# Substitutions at the interface of a nanobody and a cyclophilin-like protein

The target is a cyclophilin-like domain-containing protein from Pseudomonadota.

Target sequence: MKIRLTLGEQVIFASLEDTPSGRDFLSLLPMTLMLEDYNTTEKICDLPRHLSSDKAPKGYAPSAGDITYYAPWGNIAIFYRNFEYSSGLIKLGQIEDNLEGLALTGRIKMQVEAL

Starting nanobody, numbered sequentially along the chain: EVQLVESGGGLVQPGGSLRLSCAASGRTSGIIFMAWYRQAPGKGRELVAGIFSDGSTNYADSVKGRFTISRDNAKNTLYLQMNSLRPEDTAVYYCVAKVLVSVDPRTGTYLIERYWGQGTLVTVSS

All structures and binding effects described here are predictions from computer-generated interfaces, and none has been measured.

## CDR3 and the target's D46

The first mutant changes R to D at position 114, in the binder's CDR3, and the substitution is predicted to reduce affinity. The arginine forms a salt bridge with target D46 and rests against target W73. Aspartate gives up both interactions and sets a negative charge beside that of D46, which probably adds repulsion. The starting design remains the incumbent, the best design so far.

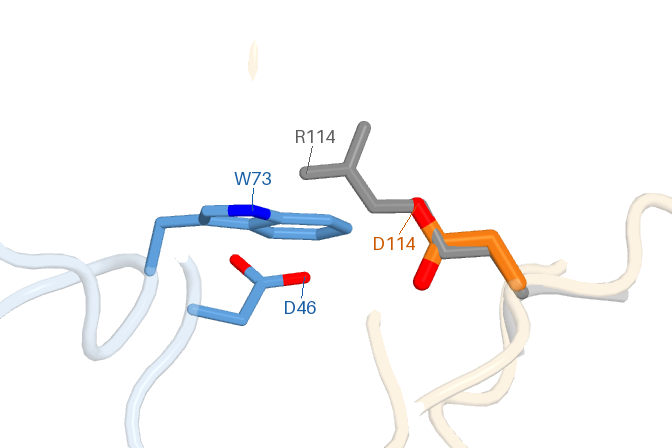
R to D at position 114, with the old side chain in gray, the new one in orange and target D46 and W73 in blue. Each close-up shows one of several predicted models, with close polar atoms joined by dashes; the text follows the consensus of the predictions, so the two can differ.

Taken together, K to W at position 98 and R to K at position 114 appear to disfavor predicted binding strongly. In the incumbent, both CDR3 residues pair with target D46 and touch target W73, and K98 also hydrogen bonds to the W73 backbone. The mutant cannot be placed reliably on the target. Lysine conserves the charge at 114, so the bulky, neutral tryptophan is the likelier cause, but the effects are not separated. Neither substitution is kept.

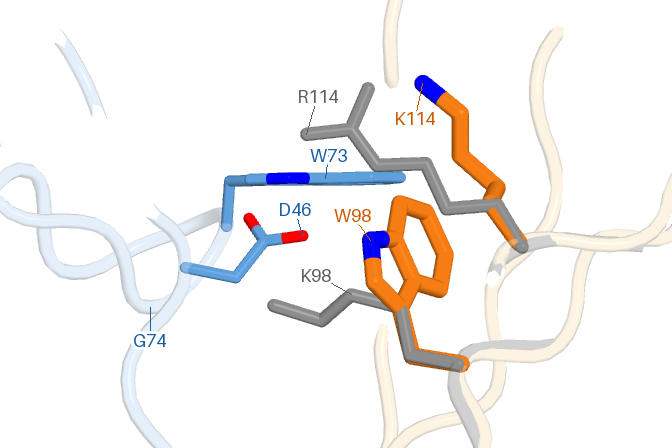
K to W at position 98 and R to K at position 114, overlaid on the incumbent's pose beside target D46, W73 and G74.

When L to E at position 111 is introduced into the incumbent, modelled binding improves. Neither side chain at this CDR3 position makes a persistent contact with the target, so the contacts do not explain the gain. The mutant becomes the incumbent.

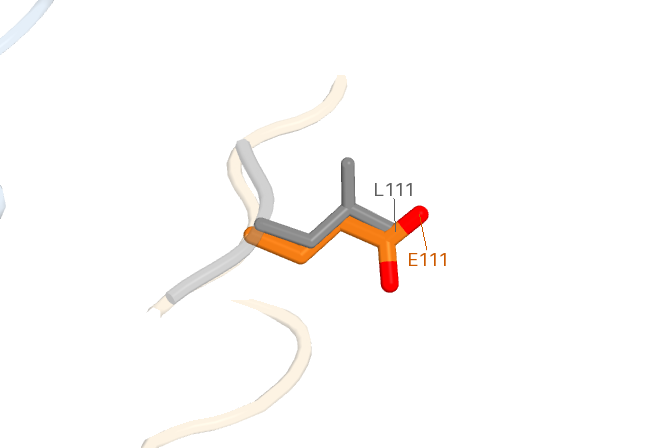
L to E at position 111, with no target residue near enough to be drawn.

## The loops facing target P48, W73, T32 and H50

The substitution of I to V at position 32, in CDR1, reduces predicted affinity and is discarded. Isoleucine lies against the ring of target P48, whereas valine, shorter by one carbon, only grazes it. This nonpolar contact seems to depend on the reach of the side chain.

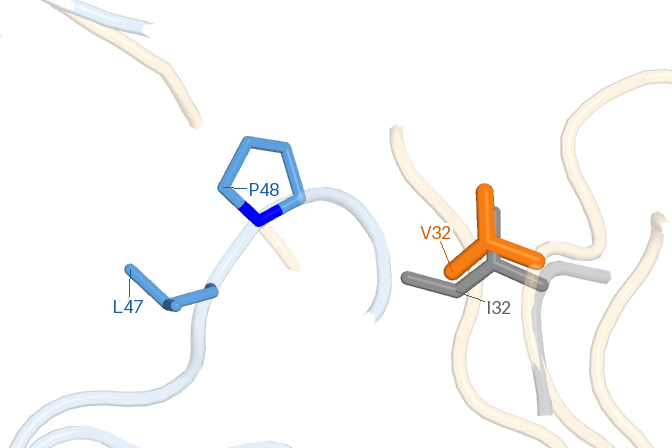
I to V at position 32, beside target L47 and P48.

In combination, F to P at position 33 and R to D at position 114 are computed to disfavor binding strongly. Proline in CDR1 retains little of the phenylalanine's contact with target W73, and the aspartate again confronts target D46. Binder A35 now meets W73, but binder K98 loses its hydrogen bond to that residue's backbone. The penalty exceeds that seen earlier for the aspartate alone, suggesting a further cost from proline. The incumbent stands.

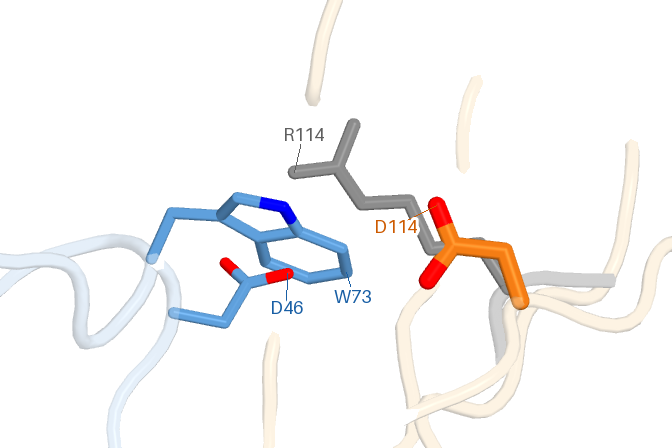
R to D at position 114 in the double mutant, with target D46 and W73.

Introducing T to Y at position 109 leaves predicted binding essentially unchanged. The CDR3 threonine only brushes target T32, while the larger tyrosine settles against it. The added contact appears to be worth little, and threonine is retained.

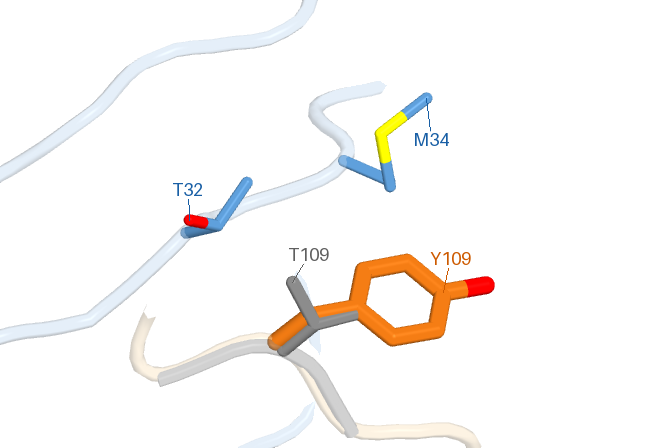
T to Y at position 109, near target T32 and M34.

The substitution of S to L at position 56, in CDR2, is predicted to enhance affinity. Both residues contact target H50, so the gain involves no new partner. Leucine plausibly covers the imidazole ring with more nonpolar surface than the small, polar serine can offer. L56 joins E111 in the incumbent.

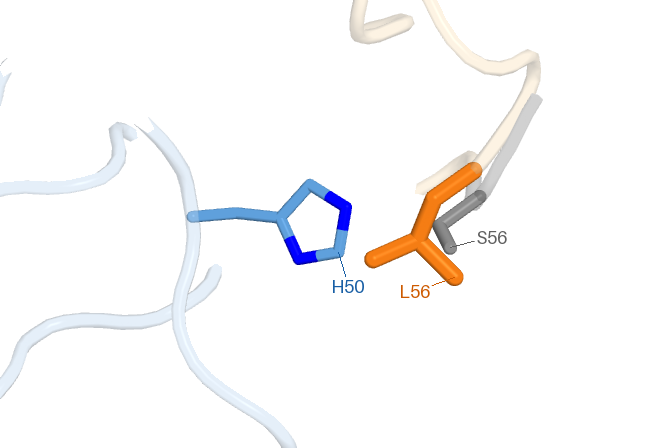
S to L at position 56, beside target H50.

## The surface around target W73 and D46

Taken on its own, F to L at position 33 appears neutral in the predictions. Leucine maintains the phenylalanine's contact with target W73, which suggests that an aliphatic group of sufficient size can serve in place of an aromatic ring. The incumbent keeps F33.

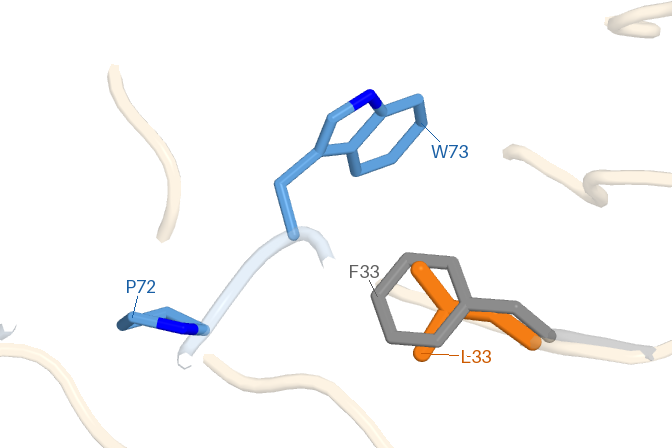
F to L at position 33, with target P72 and W73.

When K to M at position 98 is introduced, modelled binding is greatly weakened. Methionine resembles lysine in length and flexibility, but lacks the ammonium group that can pair with target D46 and donate a hydrogen bond to the backbone of target W73. No dependable binding geometry emerges for the mutant. Because this substitution is made alone, it points to the charged tip of lysine as an anchor of the interface, and K98 stays.

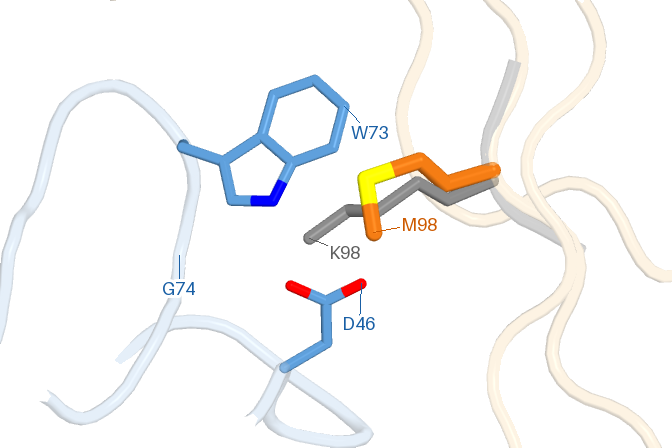
K to M at position 98, overlaid on the incumbent's pose beside target D46, W73 and G74.

The paired substitutions F to V at position 33 and I to N at position 112 sharply reduce predicted affinity. Valine still touches target W73, as binder A35 now does, and the CDR3 asparagine stays against target D46 while adding a hydrogen bond to the backbone of target L47. Binder K98, however, exchanges its salt bridge with D46 for hydrogen bonds to the backbones of target L47 and G74. Binder D54 and L100 also lose their packing against target H50 and P48, respectively. The new hydrogen bonds may be poor compensation for the salt bridge, although neither substitution can be blamed individually. Both are dropped.

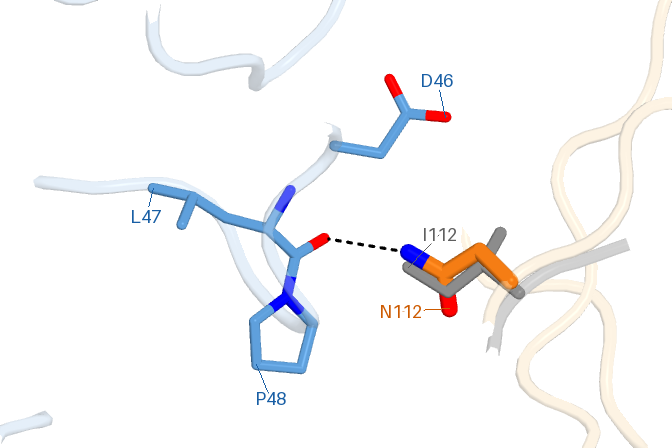
I to N at position 112 in the double mutant, with target D46, L47 and P48.

By itself, I to P at position 112 is expected to disfavor binding strongly. Proline remains against target D46, as isoleucine does, but other CDR3 contacts shift. Binder G108 loses its main-chain hydrogen bond with target T32, and binder Y110 parts from target L33 and the D46 backbone, while binder K98 gains a hydrogen bond to the backbone of target G74. Proline restricts the main chain and probably distorts the loop as a whole. Isoleucine is retained.

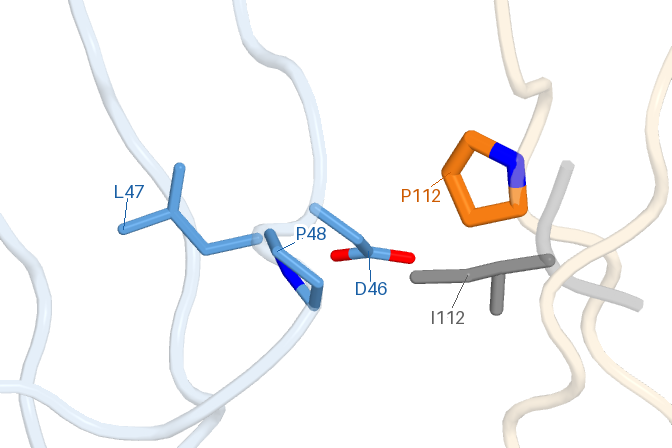
I to P at position 112, with target D46, L47 and P48.

## The target loop at P72 and the face beneath CDR3

When N to H at position 58 and V to A at position 103 are introduced together, predicted binding improves. In CDR2, asparagine touches target P72 and hydrogen bonds to the backbone of target A71, whereas histidine gives up that bond and lies against both residues. Position 103, in CDR3, has no lasting target contact in either form. Elsewhere, binder I112 gains contact with target L47, binder L100 leaves target P48, and binder Y110 loses target L33 and its hydrogen bond to the target D46 backbone. A flat ring may suit the small nonpolar patch at A71 and P72, but neither substitution is tested alone. Both enter the incumbent.

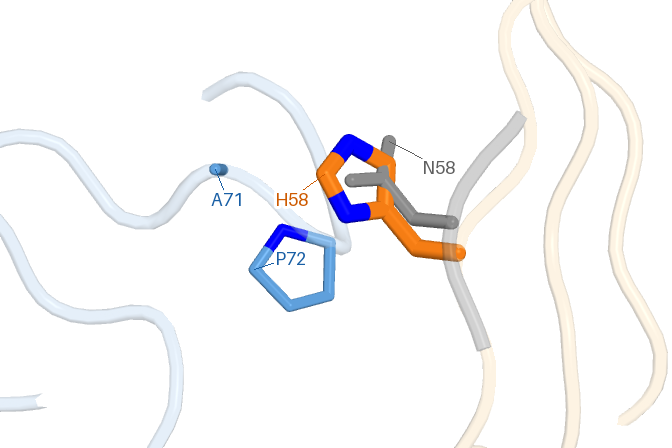
N to H at position 58 in the double mutant, with target A71 and P72.

The substitution of Y to F at position 110 is neutral with respect to computed affinity. The CDR3 ring stays on target P48 and trades target M31 for L33. At target T32, binder T109 gains contact as binder T107 loses its backbone hydrogen bond. The tyrosine hydroxyl seems dispensable in this background, though the incumbent keeps Y110.

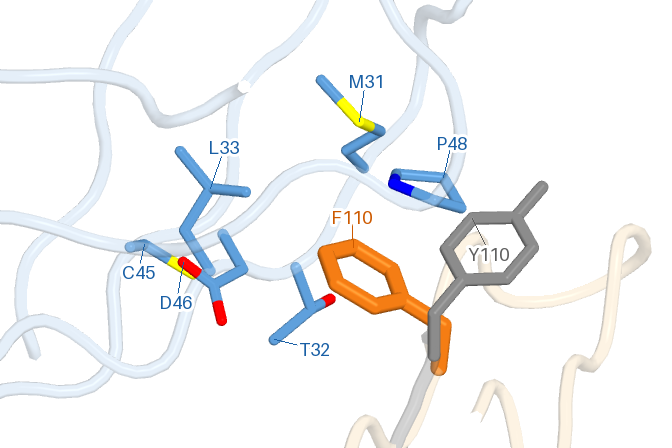
Y to F at position 110, among target M31, T32, L33, D46 and P48.

Taken alone, R to F at position 114 appears to disfavor modelled binding. Phenylalanine touches target D46 and W73 but cannot reproduce the salt bridge. Binder L100, T109 and Y110 gain contacts, while K98, T107 and I112 lose some. Together with the aspartate result, this implies that positive charge matters here and that bulk cannot replace it. Arginine remains.

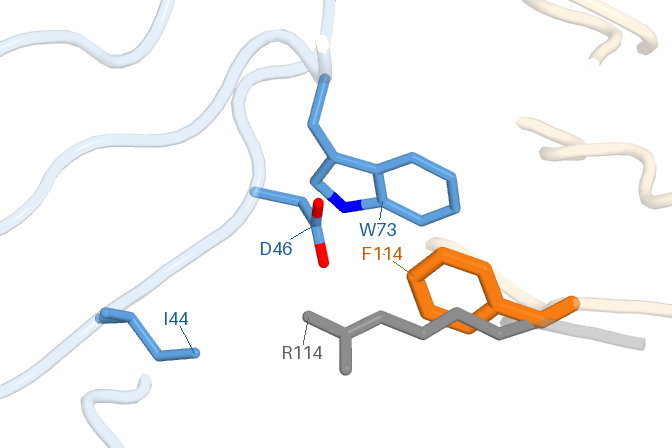
R to F at position 114, with target I44, D46 and W73.

When L to N at position 56 and I to D at position 112 are introduced, predicted binding is severely weakened. In the incumbent, the leucine covers target H50 and the isoleucine meets target D46 and L47. The mutant's position on the target is too uncertain for its contacts to be read. Lost nonpolar surface and a carboxylate near D46 are both plausible causes, and neither substitution is carried forward.

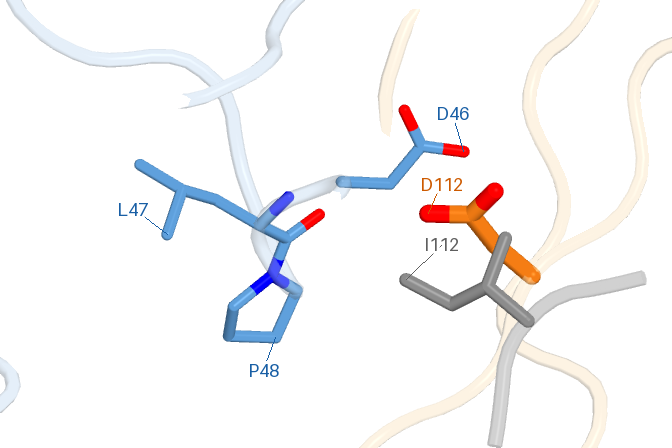
I to D at position 112 in the double mutant, with target D46, L47 and P48.

The substitution of F to Y at position 33 is predicted to be neutral for affinity. The ring stays on target W73 and gains a hydrogen bond to the backbone of target P72. Alongside small shifts in CDR3 packing, binder K64 approaches the like-charged target K58. That repulsion, or the cost of desolvating a hydroxyl, may offset the new bond. The incumbent is unchanged.

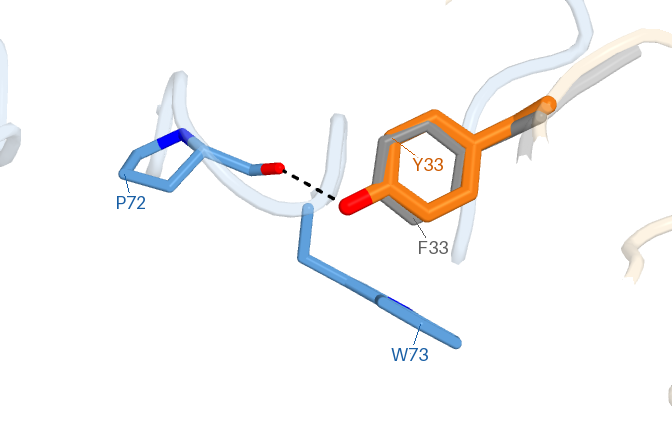
F to Y at position 33, with target P72 and W73.

## The target strand at M31 and T32

Taken as a pair, L to Y at position 56 and G to F at position 108 appear to disfavor computed binding. Tyrosine contacts target H50 as leucine does. In CDR3, phenylalanine preserves the glycine's main-chain hydrogen bond with target T32 and adds contact with target P30 and M31. The contacts therefore do not account for the loss. Glycine may permit a backbone shape that phenylalanine strains, but either substitution could be responsible, and both are discarded.

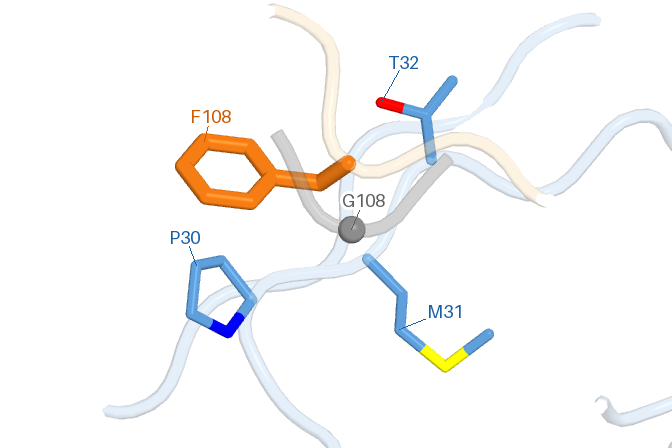
G to F at position 108 in the double mutant, with target P30, M31 and T32.

When T to Q at position 109 is introduced, predicted binding is left essentially unchanged. Glutamine makes fuller contact with target T32 than threonine does. Binder L100 returns to target P48, and binder Y110 recovers target L33 and its hydrogen bond to the target D46 backbone. These contacts seem to bring little net benefit, and threonine stays.

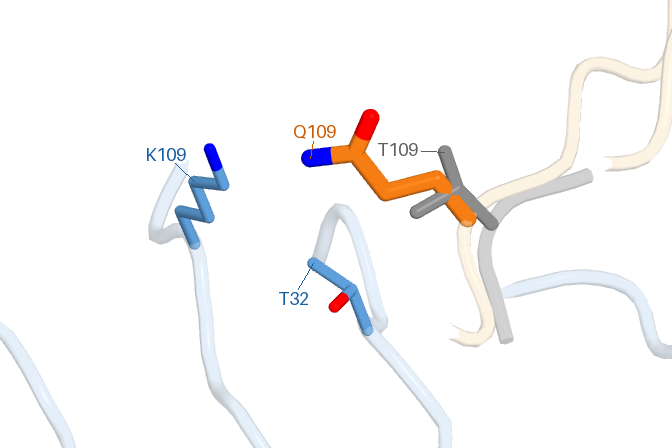
T to Q at binder position 109, with target T32 and K109.

## The interface as a whole

The best design carries S to L at position 56, N to H at position 58, V to A at position 103 and L to E at position 111. It is predicted to bind far better than the starting nanobody, and its interface is modelled with confidence.

Final sequence: EVQLVESGGGLVQPGGSLRLSCAASGRTSGIIFMAWYRQAPGKGRELVAGIFSDGLTHYADSVKGRFTISRDNAKNTLYLQMNSLRPEDTAVYYCVAKVLVSADPRTGTYEIERYWGQGTLVTVSS

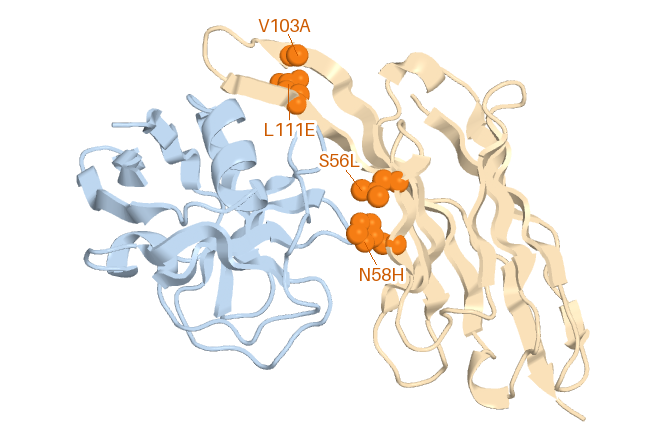
The final complex, with the target in pale blue, the binder in pale orange and the side chains that differ from the start as orange spheres.

The predictions favor a binder that meets target D46 and W73 with long, positively charged side chains, lysine at position 98 and arginine at 114. Around these, they favor nonpolar residues of adequate reach: isoleucine at 32 against target P48, isoleucine at 112 against target D46 and L47, leucine at 56 against target H50, and phenylalanine, leucine or tyrosine at 33 against W73. Histidine at 58, over target A71 and P72, is favored in combination with alanine at 103, and glutamate at 111 helps for reasons the contacts do not reveal. Binder position 110 accepts tyrosine or phenylalanine, and larger residues at 109 add little.

The same predictions argue against removing either positive charge, placing an acidic residue beside target D46, shortening the binder's I32 or putting proline at 112. With less certainty, since the evidence comes from double mutants, they also favor avoiding proline or valine at 33 and keeping glycine at 108, where the CDR3 backbone pairs with target T32.